Student: The target is a DinB family protein from a Chloroflexota bacterium.

Target sequence: MPKVDVIANLRTARARLLEAIDGLTDDHMLQVGAVGIWSVKDVLAHLVAWEAELVTALSRLEQHKRTPPRIVEIEDIDEWNDDQYRVSAARPVDDIWEDFEGVHKHLIQAVEDLDDRTLDDNRRWPWMEGEPLSYLIDENAIWHEEEHAEDISNWRATQGF

Starting minibinder: MKKRLRFDEGTEALFELLLYILYKLGLFDPYSKSIFNWLVDNDADAEVIAMFFRVVDRVEKRR

Backbone model:
């Protein structure tokens, strides 16, 4: 997949998520239950954490590091998600919002800094197990944001706002 | 609990001041990249990486 299409998909997924949260008050953003015990704020912080790990992974590849990035070595995803939830739980909505915008901006910049061969080479990275690097971006950012946009929209429908 | 670089509000403010000084000296780009690479090499947690990006963005907005 060309780099320009990956970037377009990142922007489209973000636009869908922004549409899903459009019009929510701060009280709605803090209400528990959007995804399990998470509020919408917690979902955004969760996306920030995964996208920050993704940027770190892309940086290691740009530096030609041969060892797997941490993002592909997380064995207990539920435990990791719980740890990140606890780290961010007390942070106000505005602080999470700043990171939500900033980390995604830097993710797009990190993809722009890669070339198309790096994104599509499914044999250079043995820890990708035959998948291209673009699959890592799909799974941890594009599809991840689309999934939670749907979760939030469904939750709002059940709540009537 | 895993060992992580811990940053508080005071540490964030010092980091922002450092990067702002580098910006005023015309050194921002090479040193901000080097600092980011150092954080990655030292297994900085996701929250530290996010903090670095918001500090970089705040300094760049002052241009």
């Amino acid at each position: 997949m060309p780099k320009v299409d990956v970037i377009a998909n990142l922007r489209t997924a973000r636009a869908r998520l922004l549409e899903a949260i459009d019009g929510l008050t701060d009280d709605h953003m803090l209400q528990v239950g959007a995804v399990g015990i998470w509020s919408v704020k917690d979902v955004l912080a969760h996306l920030v954490a995964w996208e920050a790990e993704l940027v770190t992974a892309l940086s290691r590849l740009e530096q030609h590091k041969r060892t797997p990035p941490r993002i592909v070595e997380i064995e207990d995803i539920d435990e990791w998600n719980d740890d990140q939830y606890r780290v961010s739980a007390a942070r106000p909505v505005d602080d999470i919002w700043e990171d939500f915008e900033g980390v995604h901006k830097h993710l797009i910049q990190a993809v722009e800094d890669l070339d198309d061969r790096t994104l599509d080479d499914n044999r250079r990275w043995p820890w990708m197990e035959g998948e291209p690097l673009s699959y890592l971006i799909d799974e941890n950012a594009i599809w991840h944001e689309e999934e939670h946009a749907e979760d939030i929209s469904n939750w709002r429908a059940t709540q009537g706002f | 609990m895993k060992k992580r670089l811990r940053f508080d509000e005071g540490t964030e403010a010092l980091f922002e001041l450092l990067l702002y000084i580098l910006y005023k000296l015309g050194l921002f780009d090479p040193y901000s990249k080097s600092i980011f690479n150092w954080l990655v090499d030292n297994d900085a947690d996701a929250e530290v990486i996010a903090m670095f990006f918001r500090v970089v963005d705040r300094v760049e907005k002052r241009r």

Tutor: All the structures and binding effects here come from computation, not measurement.

Student: The first round swaps the binder's Lys33 to Arg. The lysine forms a salt bridge with the target's Glu62. Should I prioritize this swap?

Tutor: No particular reason to; predicted binding is about unchanged. Arginine finds no lasting partner, which suggests the bridge is dispensable. We keep the starting design.

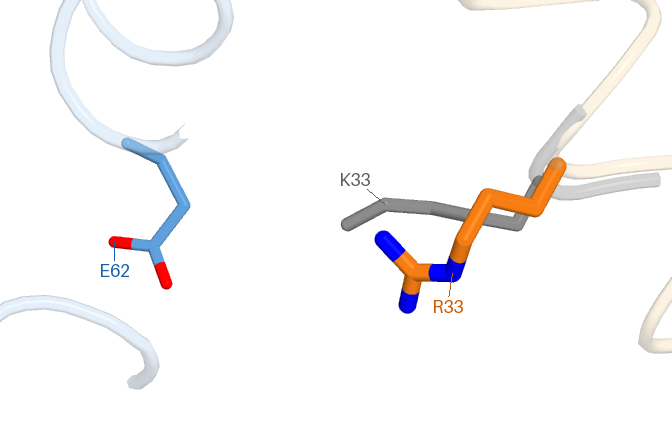
Lys33 to Arg near target Glu62, with the old side chain gray, the new one orange and target residues blue. In every panel, a dashed line is a polar contact in that particular model; some don't hold up in repeat predictions, and the text doesn't count them.

Student: Next come Phe53 to Ala and Arg58 to Ile. The ring rests against target Val55, Val103 and His106, and the arginine pairs with target Glu98. Verdict?

Tutor: Strongly detrimental, as predicted here. Ala53 no longer reaches Val55, Ile58 loses the salt bridge, and binder Asp57 loses its hydrogen bond to His106. Uncovering a hydrophobic patch and removing a charge pair could both hurt.

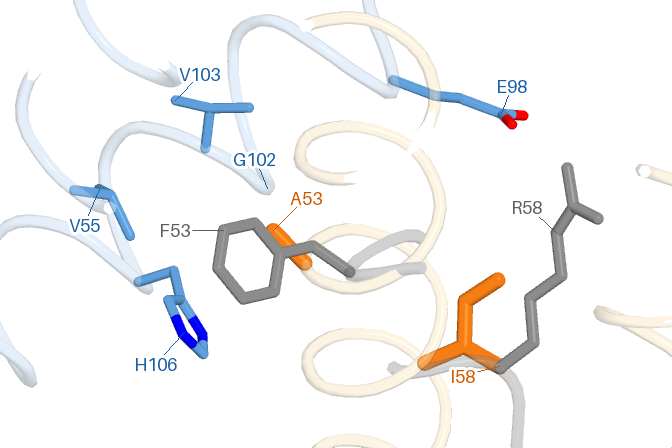
Phe53 to Ala and Arg58 to Ile, with target Val55, Glu98, Val103 and His106.

Student: Ala44's backbone hydrogen-bonds to target Arg70. Does Ala44 to Arg, together with Phe53 to His, leave affinity intact?

Tutor: No, predicted affinity drops sharply, and no reliable bound arrangement emerges. Histidine may be too polar for the valine patch, or the new arginine may repel Arg70, but both are guesses.

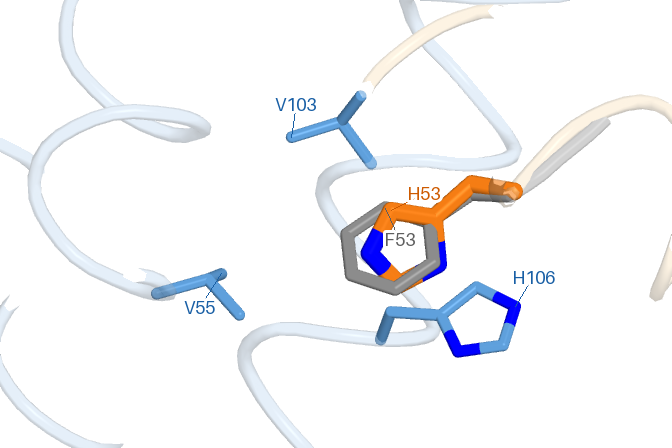
Phe53 to His laid onto the earlier pose, with target Val55, Val103 and His106.

Student: Asp45 sits near a like charge, the target's Glu53. Does Asp45 to Glu improve affinity?

Tutor: No, computed affinity is roughly steady. The longer side chain is still negative and still near Glu53, so any repulsion probably remains.

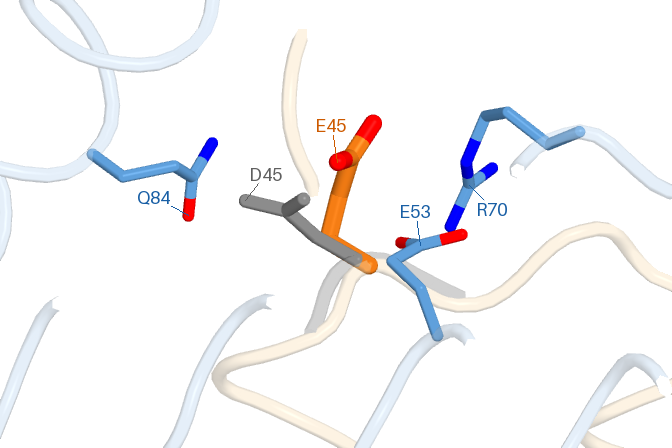
Asp45 to Glu, with target Glu53, Arg70 and Gln84.

Student: How does Ala44 to Pro, at that backbone link to Arg70, alter recognition?

Tutor: Modelled recognition is essentially unchanged. Proline keeps the link and touches target Thr56, while binder Asp41 and Asp43 gain salt bridges to target Arg60 and Arg70. The loop seems to tolerate proline, but the extra contacts bring no clear gain.

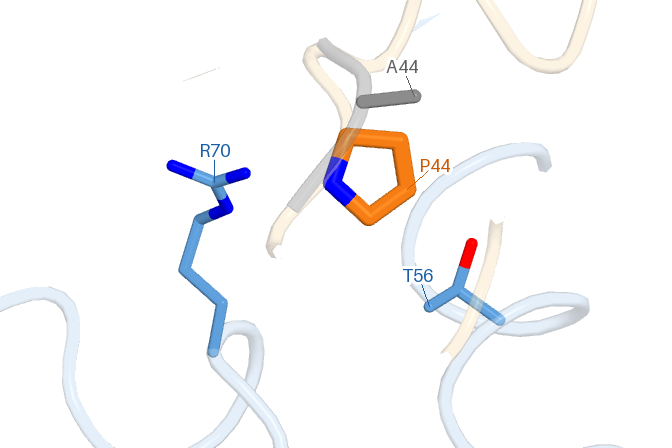
Ala44 to Pro, with target Thr56 and Arg70.

Student: Phe36, in the second helix, lies against target Ser59. Can Phe36 to Tyr be regarded as beneficial?

Tutor: No, it is predicted to be inconsequential. Tyrosine keeps the contact and adds a hydrogen bond to Ser59, while binder Asn37 leaves target Gln63. The new bond may merely replace one to water.

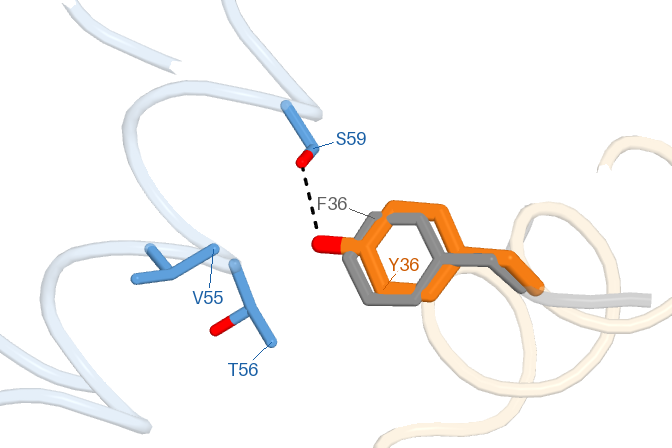
Phe36 to Tyr, with target Val55, Thr56 and Ser59.

Student: Arg4 only grazes target Gln84, and Ile49 sits against target Ala52. Should I prioritize Arg4 to Lys with Ile49 to Val?

Tutor: There is little reason to; expected binding hardly moves. Lys4 makes no stable contact and Val49 still reaches Ala52, so a smaller hydrophobic residue appears sufficient there.

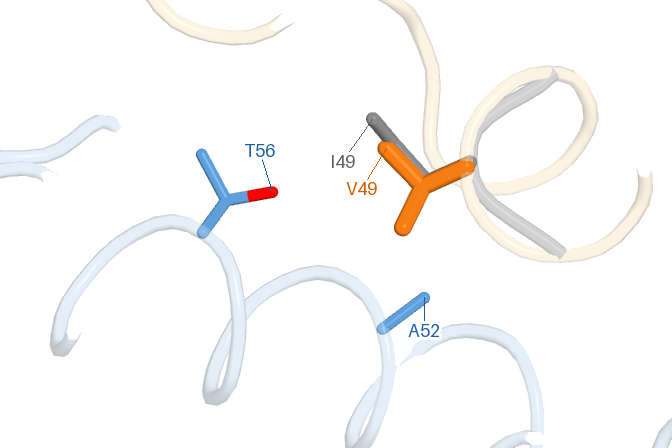
Ile49 to Val, with target Ala52 and Thr56.

Student: What is the verdict on Phe36 to Thr with Asp43 to Glu? The ring meets Ser59, and Asp43's backbone hydrogen-bonds to Arg70.

Tutor: About neutral in the prediction, although the binder shifts. Thr36 meets Thr56, Glu43 just brushes Arg70, and the bridge from binder Asp41 to target Lys65 disappears. New contacts from binder Tyr31 to target His106 and Gln109 may compensate.

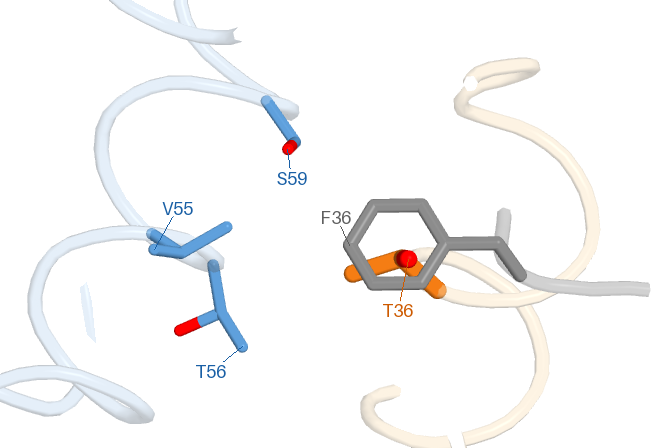
Phe36 to Thr, with target Val55, Thr56 and Ser59.

Student: Asp41 pairs with Lys65. Arg54, in the third helix, bridges to target Asp99, touches Glu98 and lies near the positive Arg91. Does affinity survive Asp41 to Trp with Arg54 to Lys?

Tutor: No, computed affinity falls a long way. Trp41 finds no lasting partner, and Asp43's backbone bond to Arg70 goes. Lys54 keeps the Asp99 bridge and adds one to target Asp95, so I suspect the tryptophan, though neither swap is isolated.

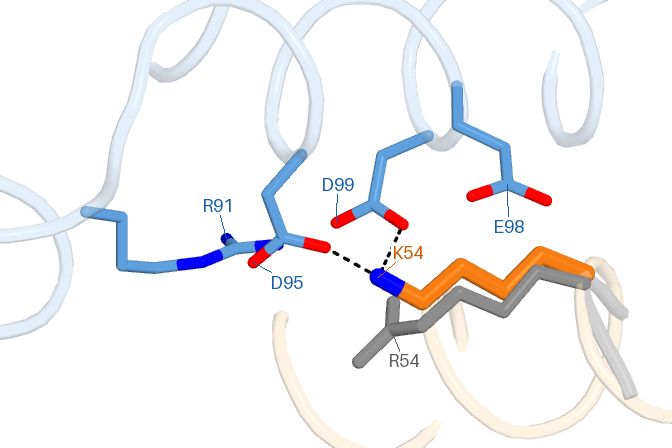
Arg54 to Lys, with target Arg91, Asp95, Glu98 and Asp99.

Student: Ala46, early in the third helix, nestles against target Ala49. Does Ala46 to Met improve affinity?

Tutor: No, predicted affinity drops. Methionine reaches further, adding target Ala52, Glu53 and Trp80, so lost contact is not the explanation. It may crowd a spot that suits a small residue.

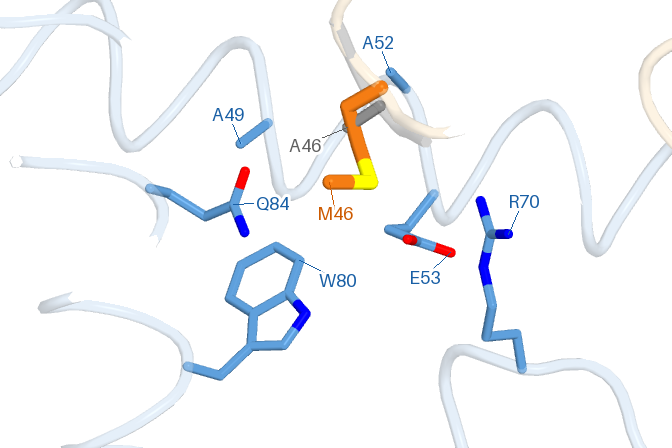
Ala46 to Met, with target Ala49, Ala52, Glu53 and Trp80.

Student: Leu22, in the first helix, makes no lasting target contact, and Asp43 has its backbone bond to Arg70. How do Leu22 to Ala and Asp43 to Asn alter recognition?

Tutor: Predicted recognition improves, and this becomes the best design so far. Asn43 keeps the backbone bond and adds another hydrogen bond to Arg70. Binder Met1 now touches target Ile74, and Asp45 hydrogen-bonds to Gln84. The neutral amide may seat the loop better, but Ala22 could contribute indirectly.

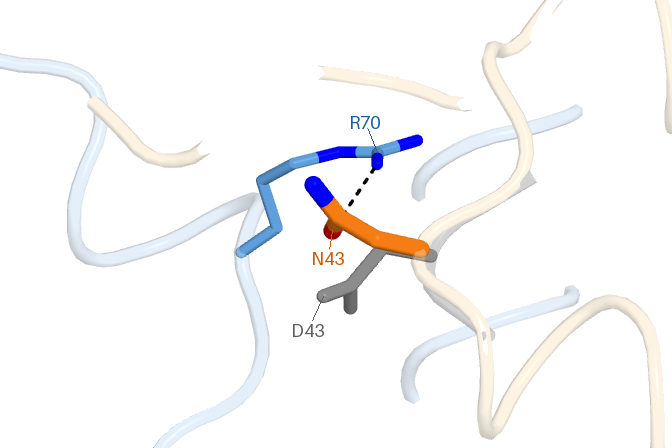
Asp43 to Asn, with target Arg70.

Student: In this new design, Asn37 hydrogen-bonds to target Gln63. Is Asn37 to Phe beneficial?

Tutor: No, it makes little predicted difference. The ring lies against Glu62 and Gln63, while binder Val40 loses touch with Arg60. Gains and losses may cancel, and Asn37 stays.

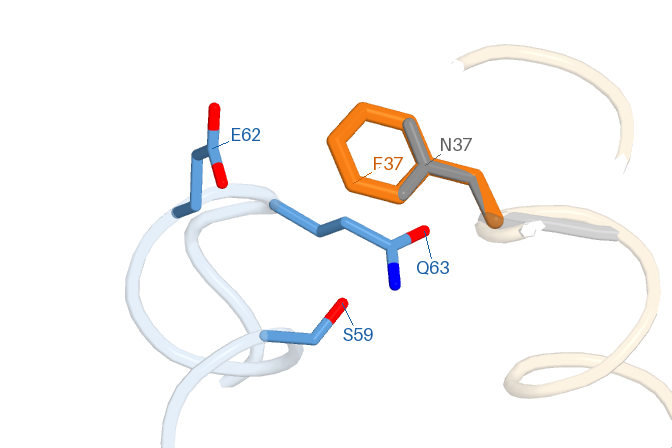
Asn37 to Phe, with target Ser59, Glu62 and Gln63.

Student: Should I prioritize Phe36 to Trp with Asp41 to Leu, changing the residues that meet Ser59 and Lys65?

Tutor: No, deprioritize it; expected binding falls steeply. Trp36 spans Thr56 and Ser59, Leu41 only skims Arg60, and Asn37 loses its bond to Gln63. The Lys65 bridge also vanished in the shifted pose without evident cost, so its loss alone may not explain this. A hydrophobic residue among positive charges, or tryptophan's bulk, may be the trouble.

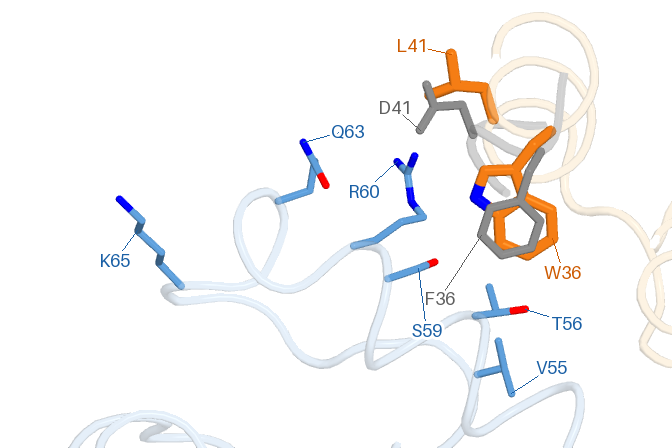
Phe36 to Trp and Asp41 to Leu, with target Thr56, Ser59, Arg60 and Lys65.

Student: Val40, in the second helix, leans on target Thr56 and Arg60. Verdict on Val40 to Ile?

Tutor: Beneficial, by the prediction, so it joins the best design so far. Isoleucine has the same partners. Its extra carbon probably fills the space between threonine's methyl group and arginine's aliphatic stem more snugly.

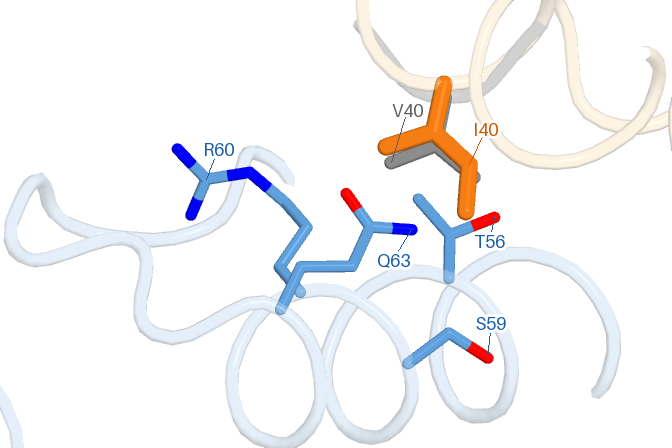
Val40 to Ile, with target Thr56, Ser59, Arg60 and Gln63.

Student: Tyr20 has no stable contact with the target, and Ile40 rests on Thr56 and Arg60. Do Tyr20 to Lys and Ile40 to Val leave affinity intact?

Tutor: No, modelled affinity drops. Lys20 stays off the target and Val40 keeps both partners, but binder Met1 leaves Ile74, and Arg4 loses contacts it has acquired with target Arg70 and Asp83. This fits a preference for isoleucine, though Lys20 may share the blame.

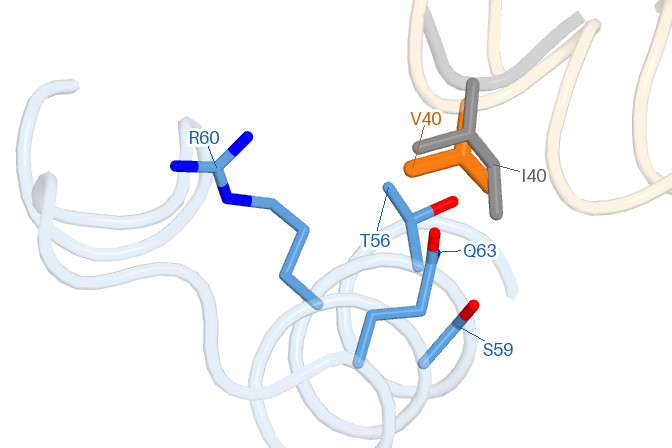
Ile40 to Val, with target Thr56, Ser59, Arg60 and Gln63.

Student: Phe36 still lies against Ser59. Does Phe36 to Leu improve affinity?

Tutor: No, predicted affinity is about level, and Phe36 stays. Leucine scarcely reaches Ser59, suggesting that the ring's contact contributes little.

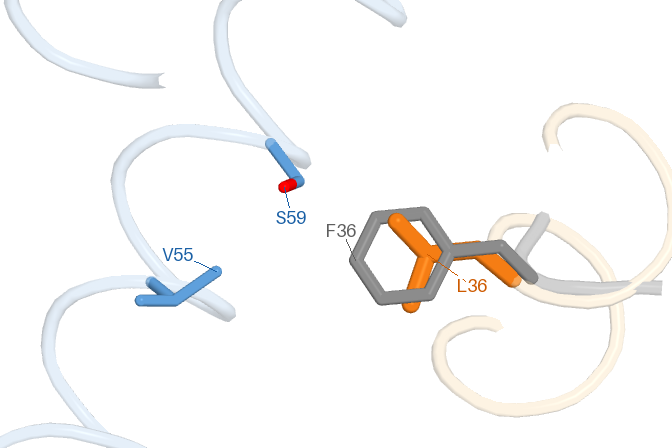
Phe36 to Leu, with target Val55 and Ser59.

Student: Leu18, in the first helix, has no lasting target partner. How does Leu18 to Ile, with Ile40 to Val beside Thr56 and Arg60, alter recognition?

Tutor: Computed recognition worsens. Ile18 stays off the target and Val40 keeps its partners, but Met1 leaves Ile74, and binder Arg4 and Arg6 lose salt bridges to Asp83. Valine is common to both setbacks since Ile40 was adopted, so looser packing is the likeliest cause.

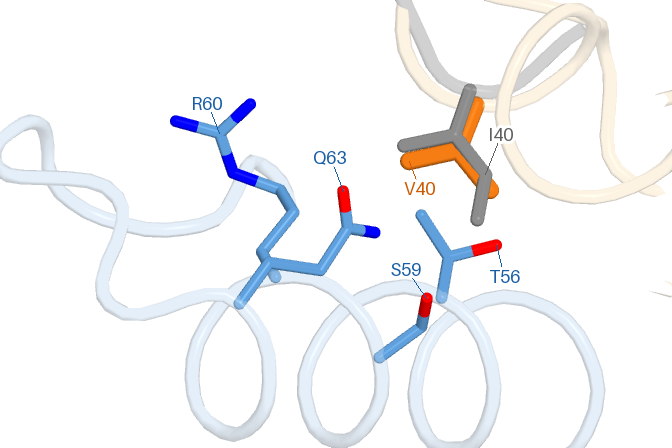
Ile40 to Val, with target Thr56, Ser59, Arg60 and Gln63.

Student: Which design comes out best overall?

Tutor: The one carrying Leu22 to Ala, Val40 to Ile and Asp43 to Asn. It is predicted to bind far better than the start, with a confidently modelled interface.

Final sequence: MKKRLRFDEGTEALFELLLYIAYKLGLFDPYSKSIFNWLIDNNADAEVIAMFFRVVDRVEKRR

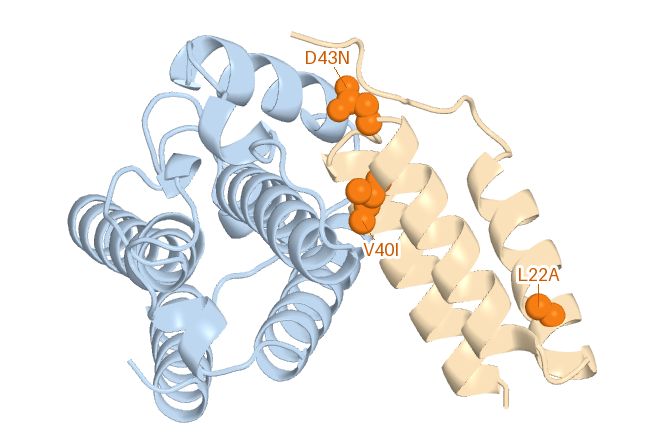
The final complex, target pale blue and binder pale orange, with side chains that differ from the start as orange spheres.

Student: What does this target want from a binder?

Tutor: The predictions most clearly favor isoleucine over valine at binder position 40, against target Thr56 and Arg60, and alanine over methionine at 46, against target Ala49. With less certainty, because those swaps came in pairs, they favor Asn43 hydrogen-bonding to target Arg70, Asp41 facing Lys65, and Phe53 covering Val55, Val103 and His106.

The modelled interface also uses complementary charges: binder Arg54, Asp57 and Arg58 meet target Asp99, Lys105 and Glu98, while Arg4 and Arg6 meet Asp83. Their individual worth is untested. Binder positions 33, 36 and 37 look more forgiving, although tryptophan at 36 remains suspect.

The predictions argue against bulk at 46 and, more tentatively, against hydrophobic residues at 41 or a small or polar one at 53. Extra contacts alone are a poor guide to predicted binding here.